A tryptophan sits in the middle of this site, on a helix with greasy side chains around it and a cluster of arginines nearby. The target is a GST N-terminal domain-containing protein from Sphingobium, and the binder is a three-helix minibinder of 66 residues. Every structure and binding effect here comes from computation, and none has been measured.

Target sequence: MPGACSGVAMIALEEAGLDYEDRVINIFAGEQRSASYLSVNPKGKVPALRFDGCLITEGAGILIFIDEQYPEARLLPSGNAAQKAQYRSDLIWCSNTLHPLARSIMMPDRIAPGAPESARAVAIEQLRDILASSSGRFPEWWNGRDWSITDAYVAWCLGLAVLGGFDLASFPEVQSYLERAGRRESARRARSRERAALADAGIQLPPGFSL

Starting binder: MSLDELFNFLLYFLFSFFFFSIKEMEEIKEFRKGDYTEEDLEKFFAKLIEISEEEDREYERERERE

In silico complex, binder last:
């Protein structure tokens, strides 16, 4: 189940107050491509959520499902169908725009092995443009005065970019935004739970590394 | 893969499960500035784990006071 943005899915489950089982997949050993895992998820990617015998894949899809099933958790703002579609489109945008940019900044050699620094530079410039055009959202939250799961996803993508060296010196409001997002109780509970699950799973890392 | 690529891959892997704290992010930034060997990297991840465990203990103390 855990994988890219699996922490965001955990935050959503914590917000909904759900009782769930967390199973860690060891991508260092290629487990996400193993015969046993591919029998569960033919896409061979994480995260994945099993619910009532159905497998739900893609991080944004998982978040949309949880919001639909547990509207009282208010993972997304209330609204009519069109307003809900707008909120959901921003989750998809995180998945298909923000995350790929952060990945290119973090792992440019995997994205463009023949031209990694060019790919990284382009992604940095595109992310700068996004932060500038979205500057009004960062003093509070992405969807207004109240936190939503979109903030967890945006914060995850931007945090990944920062890990890859993206510079926030020109964006102090974004730095504050990331700090606020990390202090939310569901994020703290999810962090604690995922860390414990990683330790309990005994994930085998490259030689000399342990969780 | 190079040592820098391994570092980024391990960070990405861990970050996909849970966000790093402000303290952890600062430690990562500072460690990256220096020249490091594979042994230094192993020790650094052990240090990150210790920081994370202390923060989990602090969180649990805060929760218990509620």

That tryptophan is the target's Trp156, and the binder's Tyr12, Phe15 and Phe19 all start out against it. Each round changes the working design, meaning the best so far, and is judged against it.

Round 1 makes Glu5Tyr and Glu38Asn, which leave predicted binding about the same. In helix 1, Glu5 lies near the like charge of the target's Asp109. Tyrosine removes that repulsion, rests against Met107 and hydrogen-bonds to Arg110, while position 38 only grazes the target either way. Those tidier contacts bring no net gain, and neither change is kept.

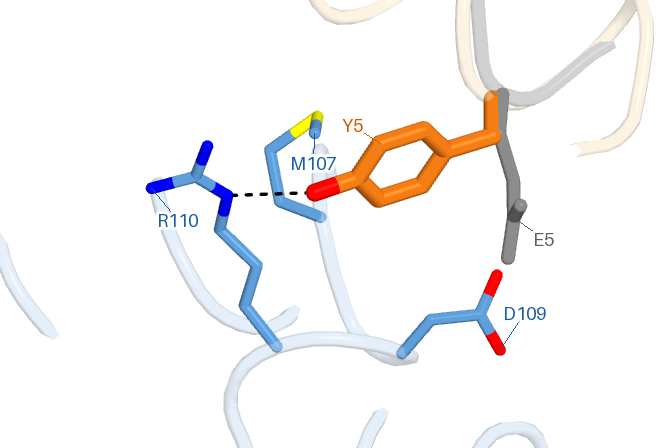
Glu5Tyr beside Met107, Asp109 and Arg110, with the old side chain gray, the new one orange and target residues blue. Dashes in these pictures mark polar contacts in a single prediction; the text goes by what most predictions agree on, which may be fewer bonds.

In round 2, Arg32Val with Leu41Trp is predicted to weaken binding sharply. The variant cannot be placed on the target with confidence, so only the old contacts offer clues. Arg32 in helix 2 hydrogen-bonds to the backbone of the target's Leu163, which a valine side chain cannot do. Leu41 in helix 3 lies against the target's Phe209, where tryptophan may be too bulky. Both are dropped.

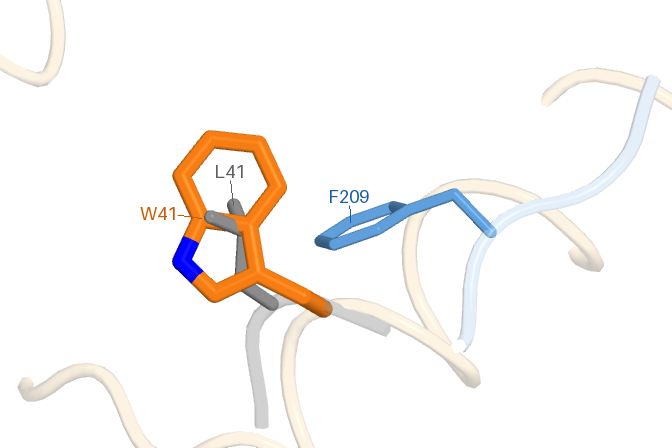
Leu41Trp near the target's Phe209, with the variant laid onto the earlier pose.

Round 3 pairs Tyr12Leu with Phe17Thr, and predicted binding becomes much weaker. Tyr12 hydrogen-bonds to the target's His99 and Arg103 and nestles among Met106, Met107, Trp156 and Leu160; leucine reaches only Met106. Threonine gives up Phe17's contacts with Val24, Glu194 and Leu198, and the whole binder shifts. Shrinking two helix 1 aromatics at once probably leaves the site underfilled, and the pair is discarded.

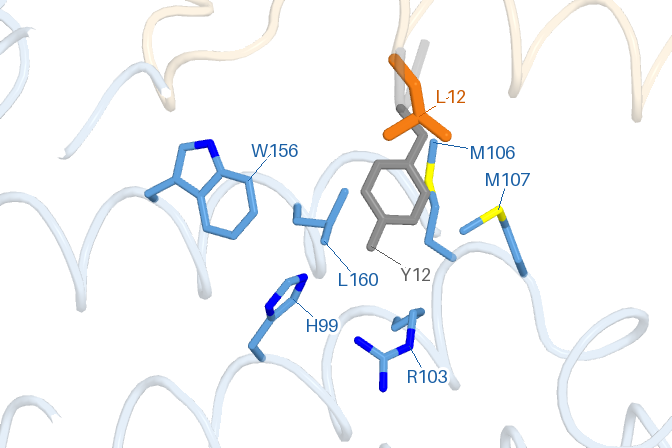
Tyr12Leu among the target's His99, Arg103, Met106, Met107, Trp156 and Leu160.

Phe20Arg and Leu41Met, in round 4, are predicted to weaken binding. Methionine keeps the contact with Phe209, but in the loop after helix 1, arginine loses Phe20's hold on the target's Leu163 and finds no lasting partner. The binder's backbone hydrogen bonds to Trp156 and Gly7 also go. A positive charge plausibly suits this greasy, arginine-bordered spot poorly, though it is not tested alone. The working design stands.

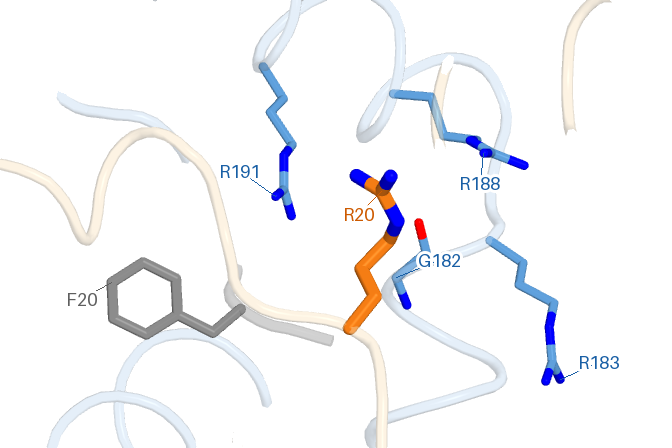
Phe20Arg with the target's Gly182, Arg183, Arg188 and Arg191, the old binder laid onto the new pose.

Round 5 brings Phe13Trp and Phe45Ile, and modelled binding weakens. Phe13 fills a hydrophobic patch made of the target's Ile27, Phe28, Leu198, Ile203 and Leu205. Tryptophan adds a hydrogen bond to the Ile25 backbone but loses Leu205, and the binder's Met25 and Ile28 come away from Leu163. The larger ring may nudge the binder aside. Position 45 has no stable target contact with either residue, though it could affect the binder's fold. Neither change stays.

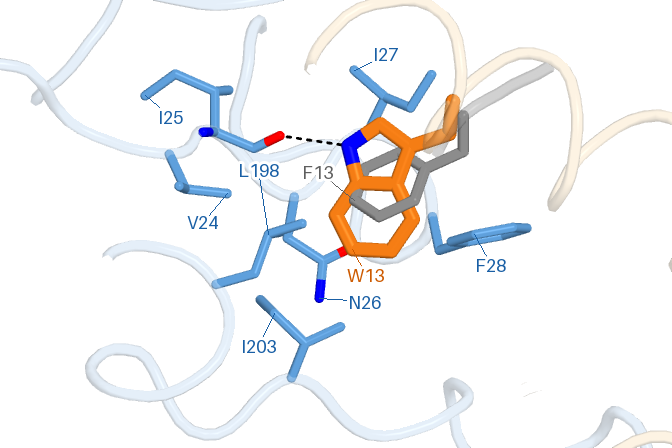
Phe13Trp beside the target's Ile25, Ile27, Phe28, Leu198 and Ile203.

With Met1Leu and Ile49Leu in round 6, predicted binding hardly moves. Met1, at the binder's tip, only brushes the target's Arg110, and neither leucine settles against the target. Similar side chains with so little contact would be expected to matter little, and they are not adopted.

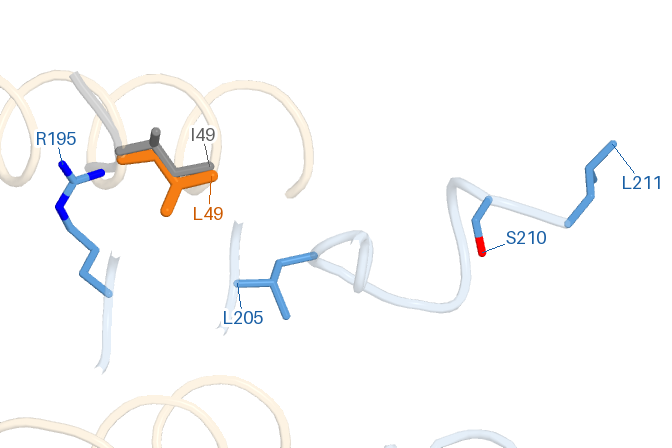
Ile49Leu near the target's Arg195, Leu205, Ser210 and Leu211.

Round 7, Glu24Asp plus Ser52Gly, is predicted to weaken binding. Glu24 in helix 2 forms a salt bridge with the target's Arg191, and aspartate, one carbon shorter, does not. Glycine removes the serine hydroxyl that could bond to Arg191 and Arg195, leaving a backbone bond to Arg195, and it may also loosen helix 3. Either could account for the loss, and both are set aside.

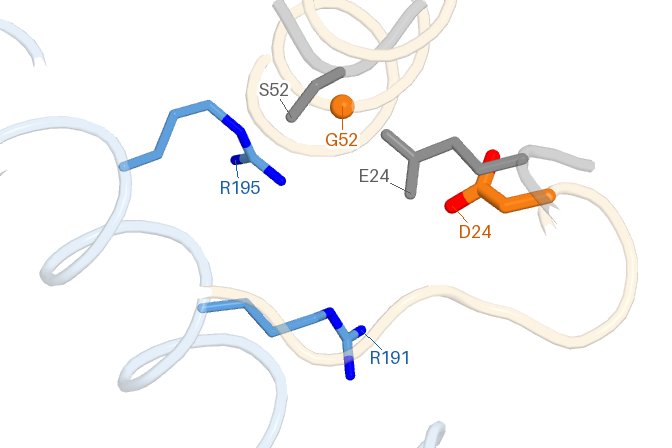
Ser52Gly and Glu24Asp with the target's Arg191 and Arg195.

Asn8Trp comes alone in round 8 and greatly weakens predicted binding. Asn8 in helix 1 sits against the target's Met106 and hydrogen-bonds to its backbone. With tryptophan, no reliable bound arrangement emerges. The likely reading is that this spot has room for a small amide but not a large ring, so Asn8 stays.

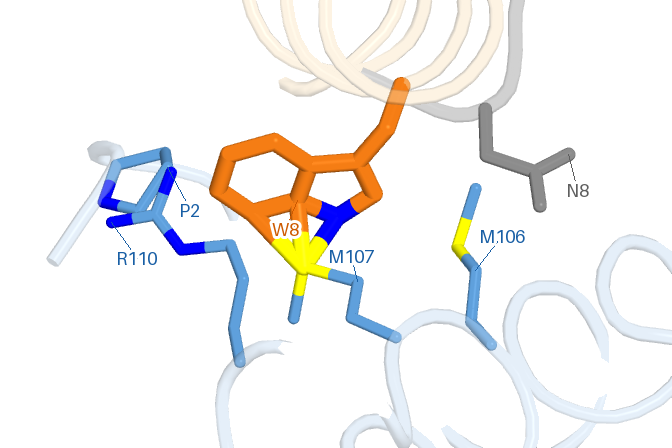
Asn8Trp near the target's Pro2, Met106, Met107 and Arg110.

Round 9 introduces Phe9Gln and Ile22Ser, which together are predicted to strengthen binding. Gln9 keeps the target's Phe28 and Met107 but lets go of Ile27 and Arg110, and Ser22 in helix 2 only skims Glu179, which isoleucine lay against. Fewer contacts do not explain a gain, although polar residues may suit these partly polar surroundings. Both enter the working design.

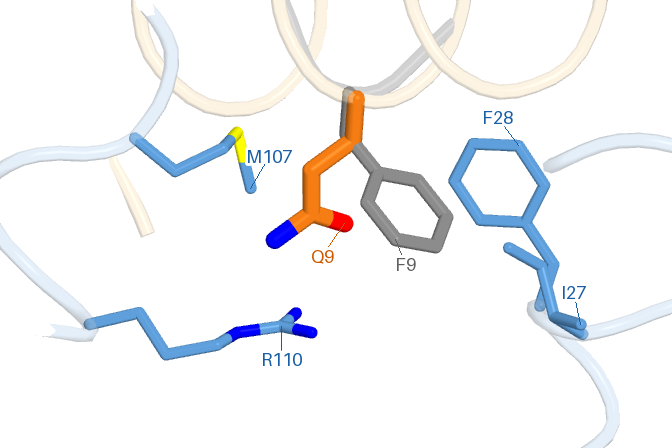
Phe9Gln beside the target's Ile27, Phe28, Met107 and Arg110.

In round 10, Ser16Asp and Phe18Tyr weaken predicted binding. Asp16, near the end of helix 1, retains the backbone hydrogen bond to the target's Gly7. In the following loop, Tyr18 still lies against Arg191, Arg195 and Leu198 but loses Glu194. One possible cost is burying aspartate's charge without a partner. The pair is not kept.

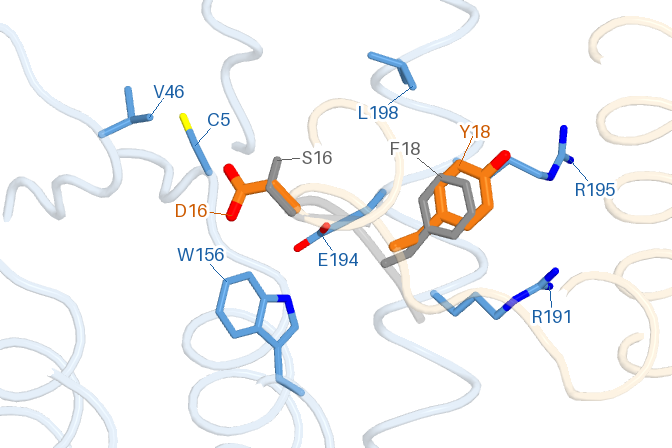
Phe18Tyr and Ser16Asp with the target's Trp156, Arg191, Glu194, Arg195 and Leu198.

Round 11 tries Ser16Met, with essentially no effect on predicted binding. The bond to Gly7 survives, as it uses only backbone atoms, and methionine adds contact with the target's Ile27. There is evidently room for a longer neutral side chain, but no clear reward, so serine remains.

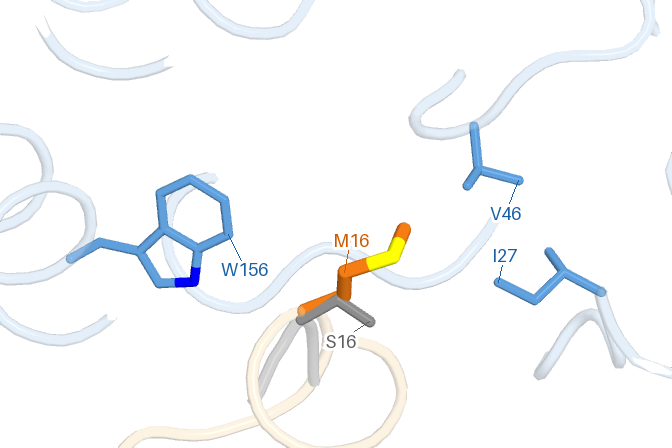
Ser16Met near the target's Ile27, Val46 and Trp156.

Phe18Tyr by itself, in round 12, is predicted to strengthen binding greatly. The ring stays against the target's Arg191, Arg195 and Leu198, and tyrosine now hydrogen-bonds to Arg195. Its hydroxyl seems well suited to a pocket walled by arginines. The change is carried forward, and it points to Asp16 as the liability in round 10, where this bond was absent.

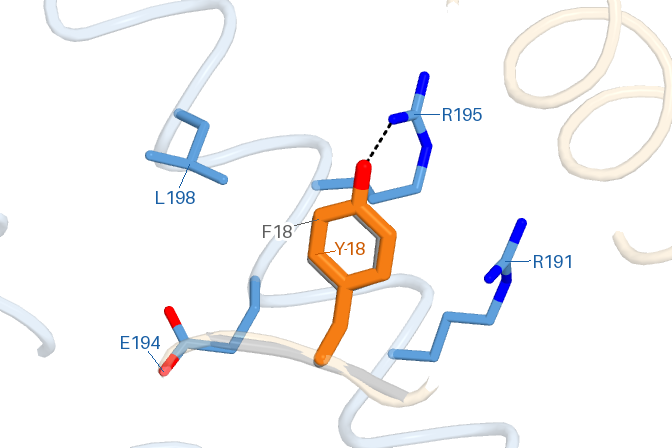
Phe18Tyr among the target's Arg191, Glu194, Arg195 and Leu198.

Round 13 combines Phe17Gln with Glu42Leu, and modelled binding strengthens. Gln17 loses the target's Val24 but keeps Glu194 and Leu198, so an aromatic ring is not essential here. Leu42 in helix 3 meets Gly208 and Phe209 as glutamate did, now with a hydrophobic side chain that should suit them better, and the binder's Phe45 gains contact with Leu211. The credit cannot be divided, and both join the working design.

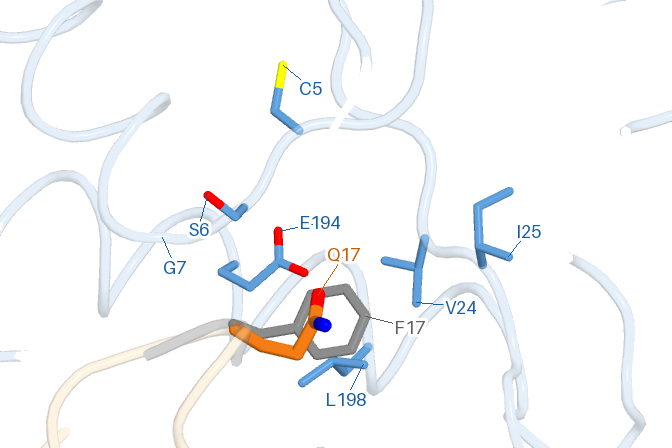
Phe17Gln with the target's Val24, Glu194, Leu198 and neighboring residues.

For Tyr18Phe and Phe45Ile in round 14, the prediction is far weaker binding. Phenylalanine forfeits the hydrogen bond to the target's Arg195, undoing round 12. Phe45, out of contact in round 5, now lies across the target's Leu205, Phe209 and Leu211, and isoleucine reaches only Phe209. Both losses may contribute, and both changes are rejected.

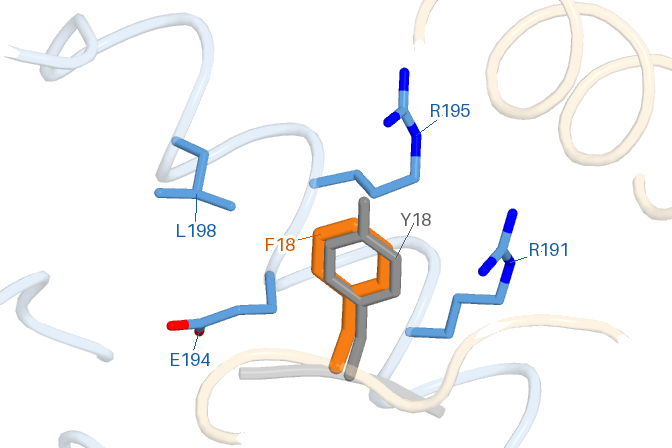
Tyr18Phe beside the target's Arg191, Glu194, Arg195 and Leu198.

Round 15 makes Glu24Arg, which is predicted to weaken binding severely. The salt bridge to the target's Arg191 disappears, Arg24 finds no steady partner, and the binder shifts, breaking several helix 1 contacts. Charge repulsion is a likely cause. Together with round 7, this suggests that position 24 needs both a negative charge and enough reach, so glutamate stays.

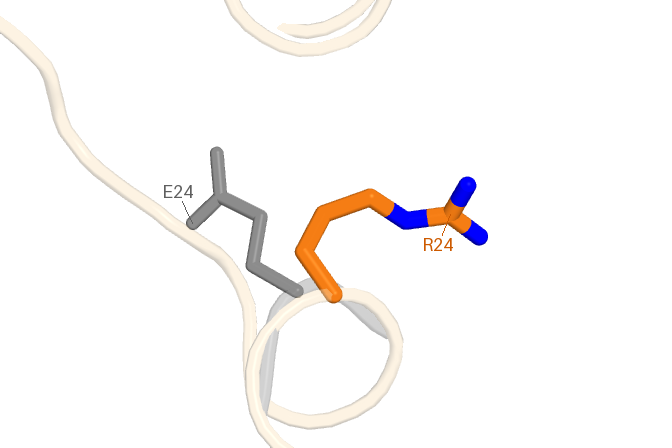
Glu24Arg with the old binder laid onto the new pose, where no target residue is close enough to be drawn.

The best design is therefore the one from round 13, carrying Phe9Gln, Phe17Gln, Phe18Tyr, Ile22Ser and Glu42Leu. It is predicted to bind far more strongly than the starting binder, with a confidently modelled interface.

Final binder: MSLDELFNQLLYFLFSQYFFSSKEMEEIKEFRKGDYTEEDLLKFFAKLIEISEEEDREYERERERE

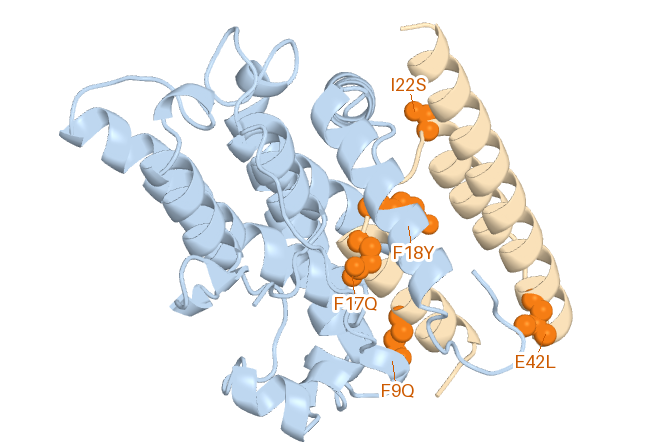
The final complex, with the target pale blue, the binder pale orange and side chains that differ from the start as orange spheres.

For this target, the predictions favor an aromatic core along helix 1 and the loop after it. Tyr12 bonds to the target's His99, Phe13 fills the patch by Ile27 and Phe28, Phe15 and Phe19 flank Trp156, and Phe20 covers Leu163. The clearest single gain is tyrosine at binder position 18, with both a ring and a hydroxyl for the target's Arg195.

Around that core, they favor a small amide at binder position 8, a neutral residue at 16, glutamate at 24 for the target's Arg191, and hydrophobic side chains at 41, 42 and 45 for the loop around the target's Phe209. Glutamine at 9 and 17 and serine at 22 fit too, though each arrived as part of a pair. The things to avoid are tryptophan at 8, arginine at 24 and probably aspartate at 16. On the weaker evidence of paired changes, the predictions also disfavor tryptophan at 13 or 41, arginine at 20, and shorter side chains at 12, 24 or 32.